# Editing a nanobody against a Spo0A C-terminal domain protein

The surface this nanobody covers is made of helices and the loops beside them. It offers a pair of glutamates, exposed phenylalanines, several arginines and a loop bearing an asparagine, with the start of the chain close by. It belongs to our target, a bacterial protein containing the C-terminal domain of the sporulation initiation factor Spo0A. All structures and binding effects here are computed, and none is a laboratory measurement.

Target sequence: MNTEQLLRSLSATGNLKGFRYAVHMIELAEQDPTAVTKVTKYLYPETARHFNVSPSVVERNLRTVIHICWSRGNREFFDEVAGTRLTYQPTNGMFLDMAAAFLRRREA

Starting nanobody: DVQLQASGGGSVQAGGSLRLSCVASQNISSLISMGWYRQVPGSQRERVALIVDAFIRYAGSVEGRFTISRDNAKNSIYLQMNNLKPEDSAVYYCRANLGGDYWGQGTQVTVSS

A model of the two together, with the target as the first chain:
């Protein structure tokens, strides 16, 4: 399962602006687990530069993707990706961390 | 709308095996969450097995005895149930999450001691 497949399994679609931003940031976090400790200083600016948008656009559109996954997706699979039962919608940083960790666990 | 048809239930003695089948009326992407659930009268449905692409999860009470599988060519998922116990007796349902829950009609499994 790759990053795009994971997001689609969580009910995100490719027509969301934040879909490509989320893919980029999850892949960066997959390669470097410390990236999620530098979300505002690294992940948003790097993604913003990559897609020629502002960091605030990246942050806002990522939040929208996460909200869609949380409210319209399969909560049972969302909890499996998180590795625990979630009681609140995860923050942007939490989502990126848990998605990257899930994909590292699933590498064969 | 997707229709799910579960079959393969029946009566067996403890230690026996059954194979449940769930056929979808159309192709369902392997990225769509599908699973098997069971319900005893008076209780909530409980998840027995979940499959999403290559990711598989079992309930602890059935791990090692039950195997979920998917055959995309037949639009089907299966549940191989081995070493059945009386506590496995329930109505078994298949489920697909296509932006909402779609449930098959149940198939009764009865395990006698």
């Amino acid at each position: 399962m790759n990053t795009e497949q994971l997001l689609r399994s969580l009910s995100a679609t490719g027509n969301l602006k934040g879909f490509r931003y989320a893919v980029h940031m999850i892949e960066l976090a997959e390669q470097d687990p410390t990236a999620v400790t530098k979300v505002t200083k690294y992940l948003y600016p790097e993604t913003a530069r990559h897609f020629n948008v502002s960091p605030s656009v990246v942050e806002r559109n990522l939040r929208t993707v996460i909200h869609i996954c949380w409210s319209r997706g399969n909560r049972e699979f969302f909890d499996e990706v998180a590795g625990t039962r979630l009681t609140y919608q995860p923050t942007n940083g939490m989502f990126l961390d848990m998605a990257a960790a899930f994909l590292r666990r699933r590498e064969a | 709308d997707v229709q799910l048809q579960a079959s393969g239930g029946g009566s067996v003695q403890a230690g026996g095996s059954l194979r449940l089948s769930c056929v979808a009326s159309q192709n369902i992407s392997s990225l769509i969450s599908m699973g098997w659930y069971r319900q005893v009268p008076g209780s909530q449905r409980e998840r027995v097995a979940l499959i999403v692409d290559a990711f598989i999860r079992y309930a602890g009470s059935v791990e090692g005895r039950f195997t979920i599988s998917r055959d995309n060519a037949k639009n089907s998922i299966y549940l191989q149930m081995n070493n059945l116990k009386p506590e496995d007796s329930a109505v078994y349902y298949c489920r697909a999450n296509l932006g909402g829950d779609y449930w098959g009609q149940g198939t009764q499994v009865t395990v006698s001691s």

Numbering runs sequentially along each chain and follows no antibody scheme. In the starting model, the nanobody's CDR1 loop meets target Q5, R8, S9 and N74. CDR2 covers target F77, E80, F102 and R106, while CDR3 reaches N74 and E76. From the framework, nanobody Y37 hydrogen-bonds to target E76, and nanobody R47 forms salt bridges with E76 and E80.

Every edit is to the nanobody, and each mutant is built on and compared with the baseline, the best design up to that point.

## N97→F

In CDR3, N97 rests against target N74. Swapping its small amide for a phenyl ring is predicted to be deleterious. The mutant cannot be placed on the target with confidence, so there are no contacts to explain why, and N97 stays.

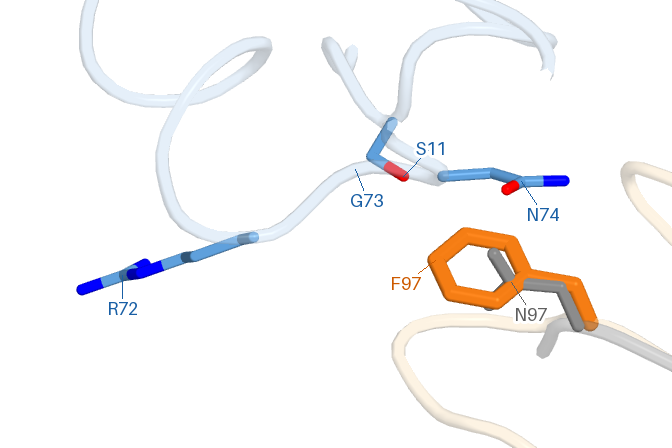
N97→F laid onto the baseline pose near target S11, R72, G73 and N74, with the old side chain gray, the new one orange and target residues blue. In every panel, a dashed line is a polar contact in that particular model; the text counts only contacts that most of the models share.

## R95→K

R95, also in CDR3, hydrogen-bonds to target N74 and forms a salt bridge with E76. Lysine here is predicted to boost binding. K95 keeps the salt bridge but gives up the hydrogen bond, so the contacts alone do not explain the gain. Perhaps a compact amine fits beside E76 more easily than arginine's broad guanidinium group. K95 joins the baseline.

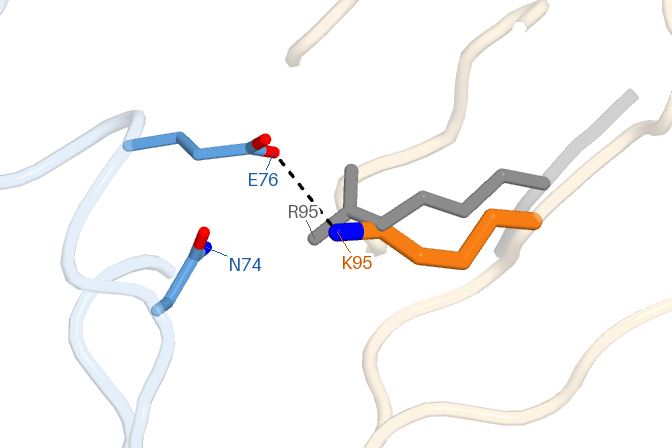
R95→K with target N74 and E76.

## N97→F alongside K95

The same edit to N97, which still leans on target N74, is now made with lysine at 95. It is expected to hurt badly. Again no reliable complex emerges, leaving the cause unclear, and the baseline keeps its asparagine.

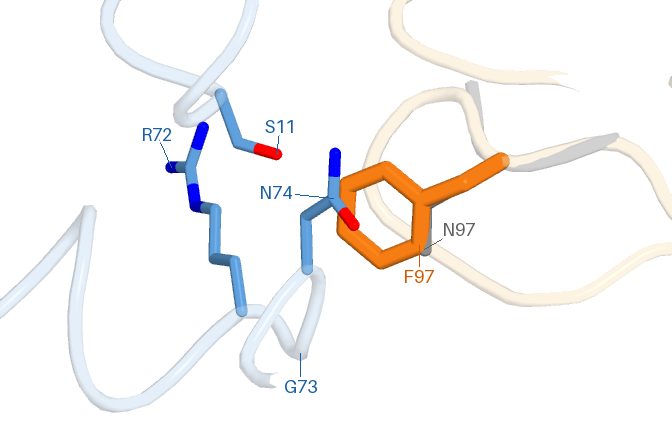
N97→F overlaid on the baseline pose, with target S11, R72, G73 and N74.

## D53→V

D53 in CDR2 lies against target M1. Valine is predicted to diminish binding sharply, and the binding mode becomes uncertain. A hydrophobic side chain might seem a natural partner for methionine, but the aspartate may be shaping the CDR2 turn in a way that branched valine cannot.

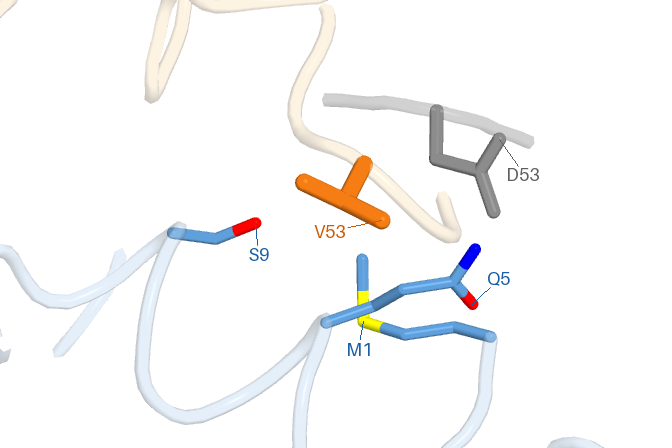
D53→V laid onto the baseline pose near target M1, Q5 and S9.

## F55→W

The CDR2 ring of F55 nestles among target F77, E80, F102 and R106. Enlarging it to tryptophan is predicted to be strongly deleterious. No dependable pose is found. The site probably suits the shape of a phenyl ring closely enough that another aromatic cannot simply stand in.

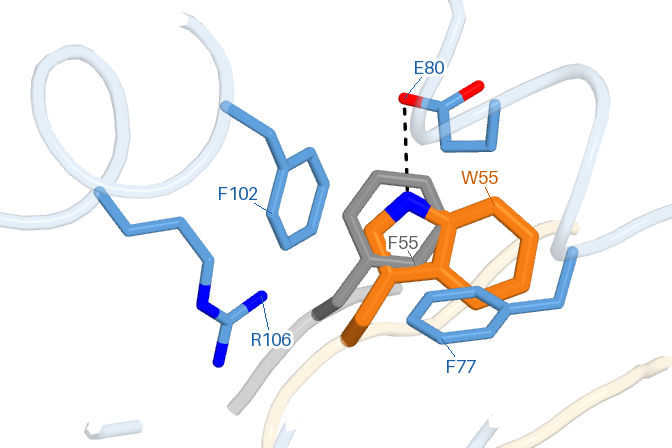
F55→W with target F77, E80, F102 and R106.

## L50→V

L50, at the start of CDR2, only grazes target E76 and E80. Shortening it to valine is expected to hurt a great deal, and the mutant has no trustworthy placement. Such faint contacts do not account for the loss, though leucine may support the neighboring side chains that face the target.

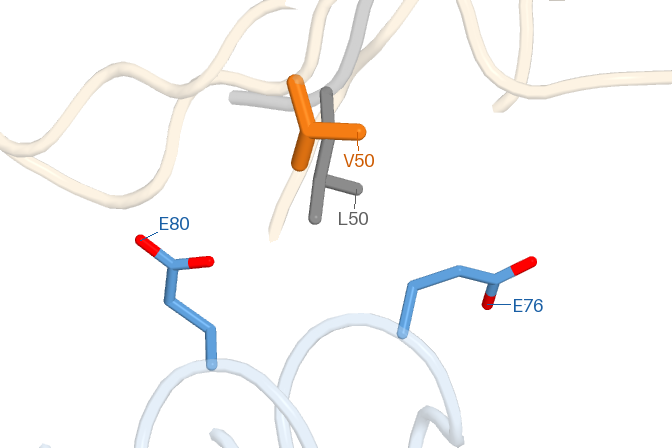
L50→V with target E76 and E80.

## S33→P and A54→D

S33 in CDR1 sits against target N74, while A54 in CDR2 has no consistent partner. Together, proline and aspartate are predicted to boost binding greatly.

P33 stays against N74, and D54 forms a salt bridge with target R106. Elsewhere, nanobody L50 now meets target F77, and nanobody N97 hydrogen-bonds to the backbone of N74. The charge pair is a plausible source of the gain, and proline may stiffen CDR1, but their shares cannot be separated. Both edits enter the baseline.

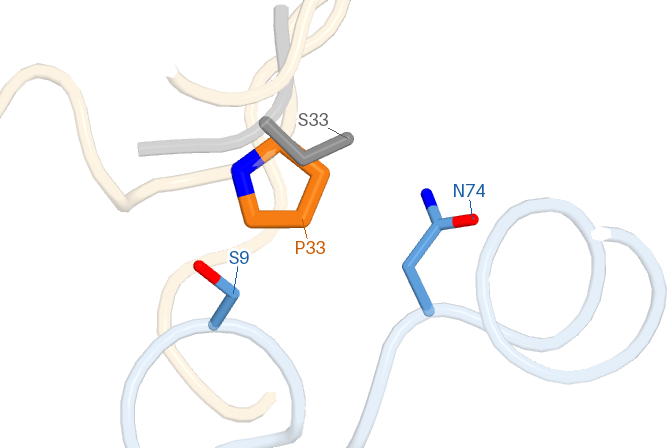
S33→P with target S9 and N74.

## G99→H

G99 in CDR3 brushes target S11 and R72. Histidine is predicted to be neutral. H99 finds no lasting contact, although nanobody R47 picks up a salt bridge with target E76 that the current baseline lacks. The added ring probably points into solvent, and the baseline retains glycine.

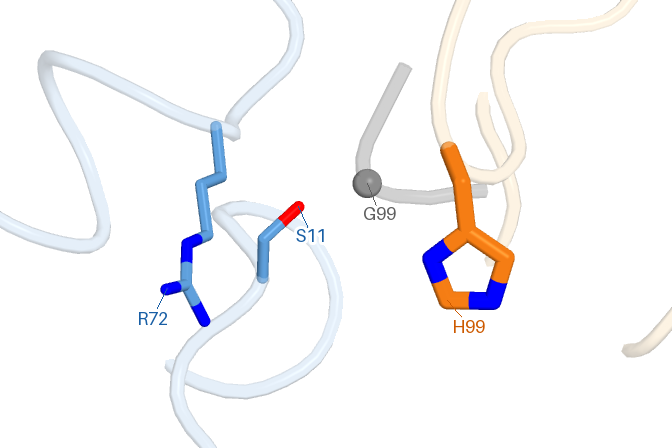
G99→H with target S11 and R72.

## L31→I and K95→R

L31 in CDR1 lies along target Q5 and R8, with its backbone hydrogen-bonded to S9, and K95 pairs with target E76. Introducing isoleucine while restoring arginine is predicted to diminish binding.

I31 touches target M1, Q5, R8 and S9 but lacks the backbone hydrogen bond, and R95 still pairs with E76. Nanobody N97 gains hydrogen bonds to target S11 and the R72 backbone, while nanobody R47 loses its salt bridge to target E80 and R57 its close packing there. The nanobody may have shifted slightly. The result agrees with the earlier preference for lysine, but either edit could contribute, and neither is kept.

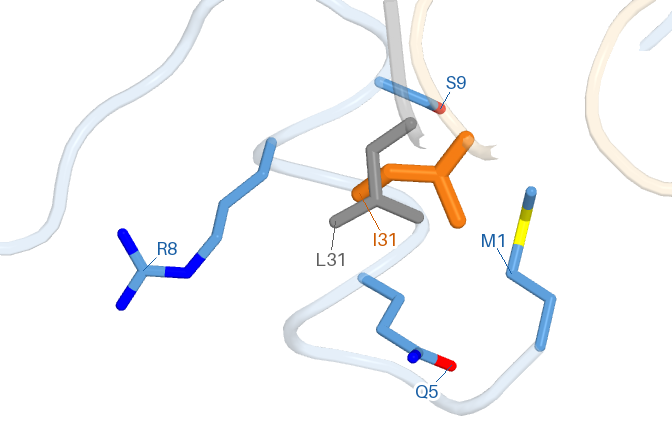
L31→I with target M1, Q5, R8 and S9.

## D54→F

D54 holds the salt bridge to target R106. A phenylalanine in its place is expected to hurt severely. F54 makes only glancing contact with R106, and nanobody L31 comes away from target R8, although nanobody N97 gains a hydrogen bond to target S11. Trading a charge pair for a ring with little to rest on is the likely cost.

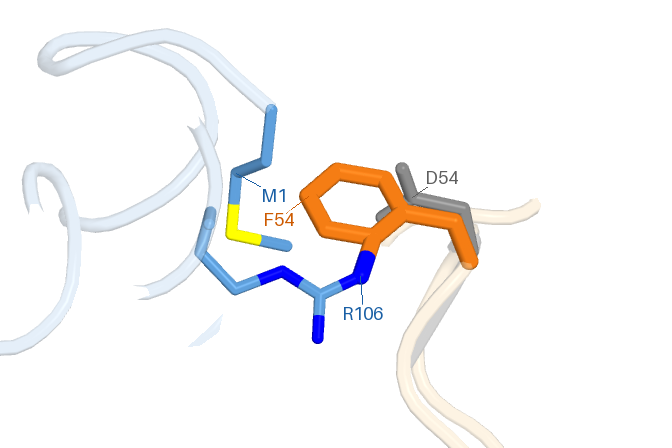
D54→F with target M1 and R106.

## F55→T

Here F55, seated among target F77, E80, F102 and R106, becomes a small, polar threonine. The effect is predicted to be highly deleterious, and the complex can no longer be modelled reliably. Threonine presumably leaves much of the ring's space empty, which again suggests that the site depends on a close fit.

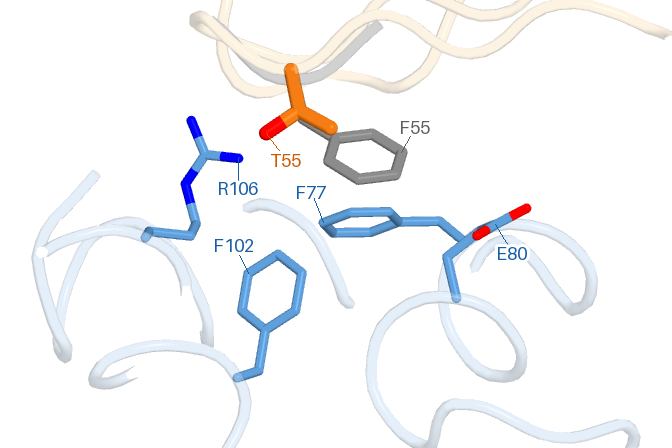
F55→T overlaid on the baseline pose, with target F77, E80, F102 and R106.

## L31→N and R57→Y

L31 contacts target Q5, R8 and S9, and R57 in CDR2 lies against target E80 and forms a salt bridge with it. Changing them to asparagine and tyrosine is predicted to diminish binding greatly. With no convincing pose, the cause could be the loss of leucine's hydrophobic surface, the replacement of a charge by a bulky ring, or both.

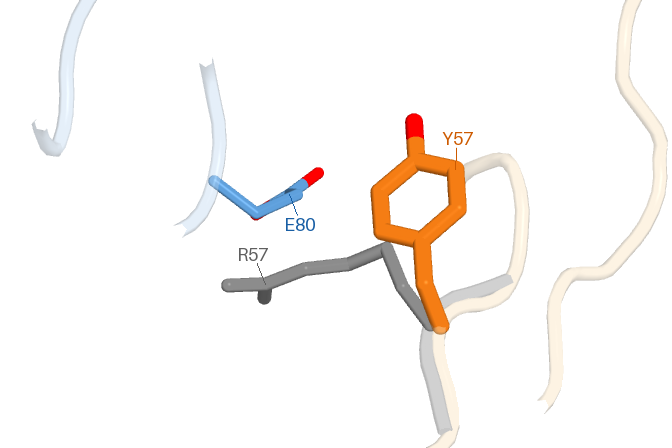
R57→Y laid onto the baseline pose beside target E80.

## N97→F alongside P33, D54 and K95

In the current baseline, N97 both rests on target N74 and hydrogen-bonds to its backbone. This time phenylalanine is predicted to be strongly beneficial. F97 spreads across target R72, G73 and N74, and nanobody D54 gains a hydrogen bond to the backbone of target M1.

Glycine has no side chain, so the loop around G73 plausibly offers a flat surface for a ring. Since this edit was last tried, only P33 and D54 have been added. One or both may steady the complex enough for the ring to find its seat, showing how an edit's value can depend on its background. F97 is carried forward.

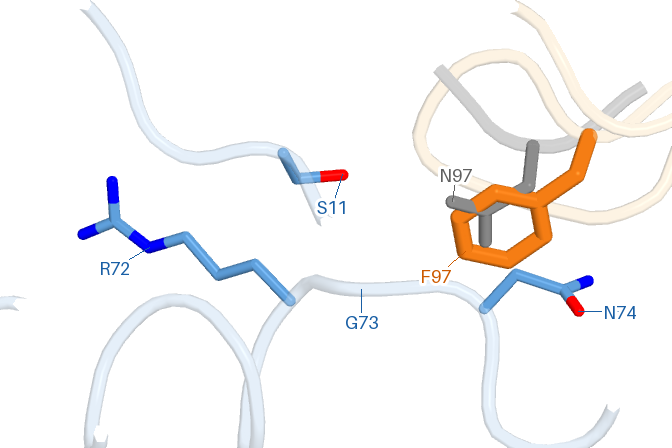
N97→F with target S11, R72, G73 and N74.

## V52→F and K95→H

V52 in CDR2 touches target M1 and F77, and K95 supplies its salt bridge to E76. Phenylalanine and histidine together are expected to hurt substantially, and no clear binding mode remains. The phenyl ring may crowd a space suited to valine, while histidine, shorter and mostly uncharged, may fail to pair with E76. Either could be responsible.

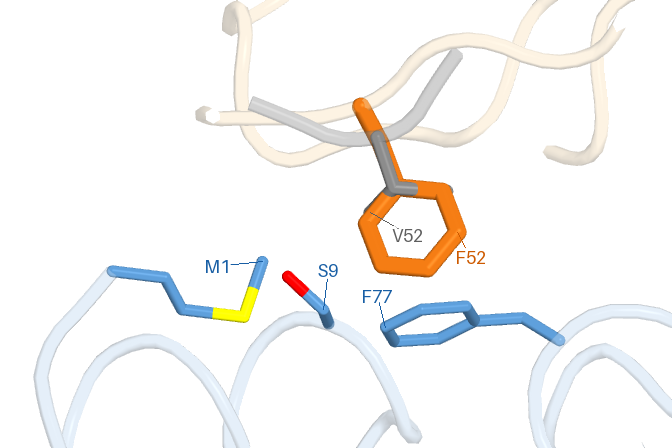
V52→F overlaid on the baseline pose, with target M1, S9 and F77.

## R57→A

R57 runs alongside target E80 and pairs with its charge. Trimming it to alanine is predicted to be neutral. A57 hardly reaches E80, so the salt bridge seems dispensable, perhaps because nanobody R47 also serves that glutamate. This does not show that a bulky tyrosine would be tolerated here. The baseline keeps R57.

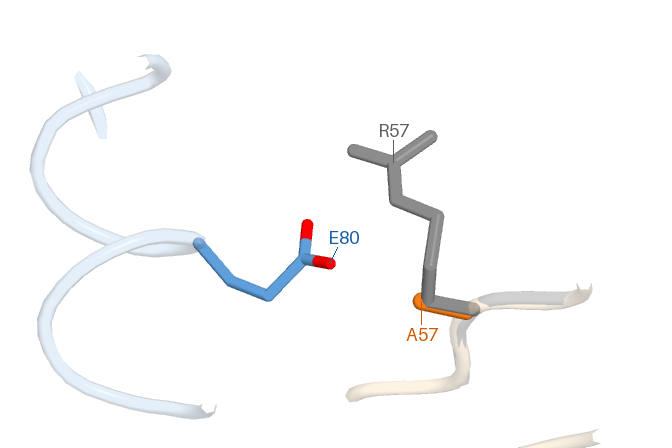
R57→A with target E80.

## D54→W

By now D54 touches target M1 and hydrogen-bonds to its backbone, and it engages target R106 through both a salt bridge and a backbone hydrogen bond. Tryptophan is predicted to diminish binding.

W54 lies against target M1, F102 and R106, and nanobody D53 takes over the hydrogen bond to M1. However, nanobody L31 loses target R8, and nanobody F55 loses R106. As with phenylalanine, aromatic bulk appears unable to replace the charge pair and may displace its neighbors. D54 stays.

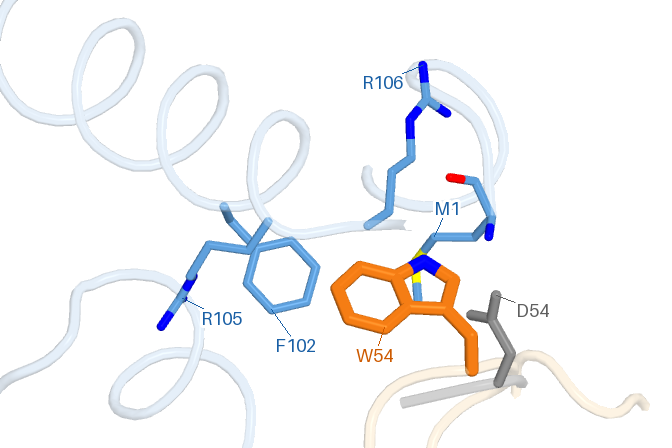
D54→W with target M1, F102, R105 and R106.

## F97→R

F97 covers target R72, G73 and N74. Arginine at this position is predicted to be very deleterious. R97 hydrogen-bonds to the backbones of R72 and G73 and still touches G73 and N74, but it no longer lies against R72. Those bonds probably do not repay the loss of the flat ring, and a positive charge near target R72 may add repulsion.

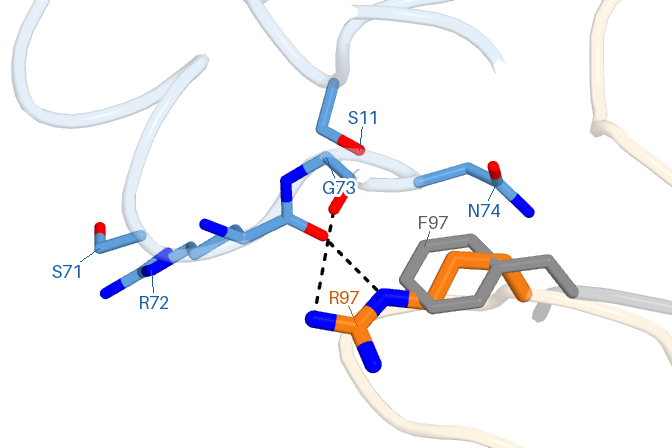
F97→R with target S11, S71, R72, G73 and N74.

## I32→N

I32 in CDR1 makes no sustained contact with the target. Replacing it with asparagine is expected to hurt. N32 just skims target S9, while its neighbor L31 loses Q5, R8 and the backbone hydrogen bond to S9. Isoleucine probably anchors CDR1 from behind, holding L31 where it can reach the target helix.

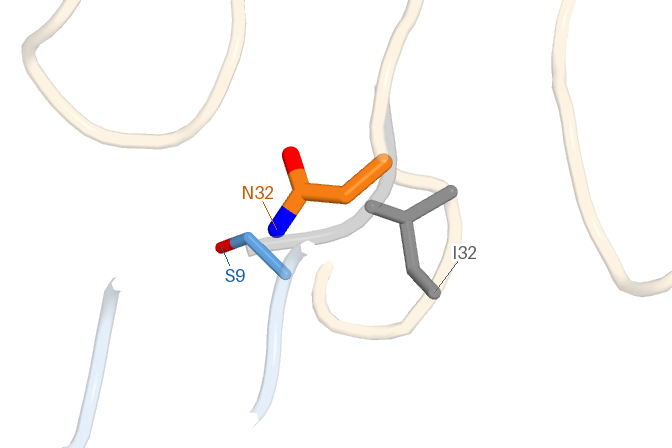
I32→N with target S9.

## F55→I and F97→K

F55 sits among target F77, E80, F102 and R106, and F97 lies over R72, G73 and N74. Exchanging the rings for isoleucine and lysine is predicted to cause a large drop in binding, with no credible pose left. The edits cannot be judged separately, though the result agrees with the earlier losses on replacing either ring.

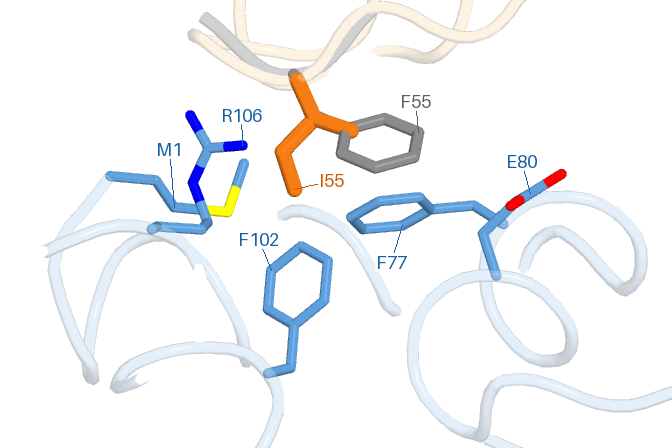
F55→I laid onto the baseline pose, with target M1, F77, E80, F102 and R106.

## The resulting design

The best design overall carries S33→P, A54→D, R95→K and N97→F. It is predicted to bind far better than the starting nanobody, and its interface is modelled with confidence.

Final nanobody: DVQLQASGGGSVQAGGSLRLSCVASQNISSLIPMGWYRQVPGSQRERVALIVDDFIRYAGSVEGRFTISRDNAKNSIYLQMNNLKPEDSAVYYCKAFLGGDYWGQGTQVTVSS

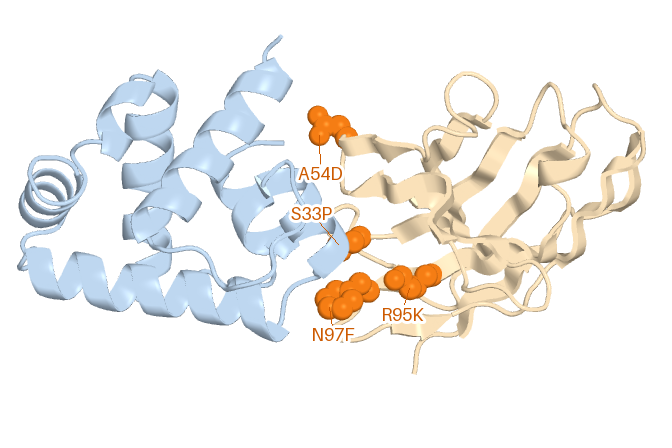
The whole final complex, with the target pale blue, the nanobody pale orange and the side chains that differ from the start as orange spheres.

## What this target wants

The predictions favor two phenylalanines on the binder. F55 fits the patch around target F77 and F102, with L50 and V52 beside it. F97 covers the target's R72 to N74 loop, but is favored only once P33 and D54 are present.

They also favor particular charge pairs: aspartate at binder position 54 for target R106, and lysine at 95 for target E76. Framework Y37 and R47 engage the target's glutamates in the model, though neither was varied, while the charge at 57 appears optional. In CDR1, the preferred arrangement is L31 against the target's first helix, backed by hydrophobic I32, with P33 beside target N74.

The predictions argue against resizing F55, placing aromatics at 54 or a positive charge at 97, and putting valine at 50 or 53. They also counsel care with residues such as I32, which make little contact themselves but may hold the contacting residues in place.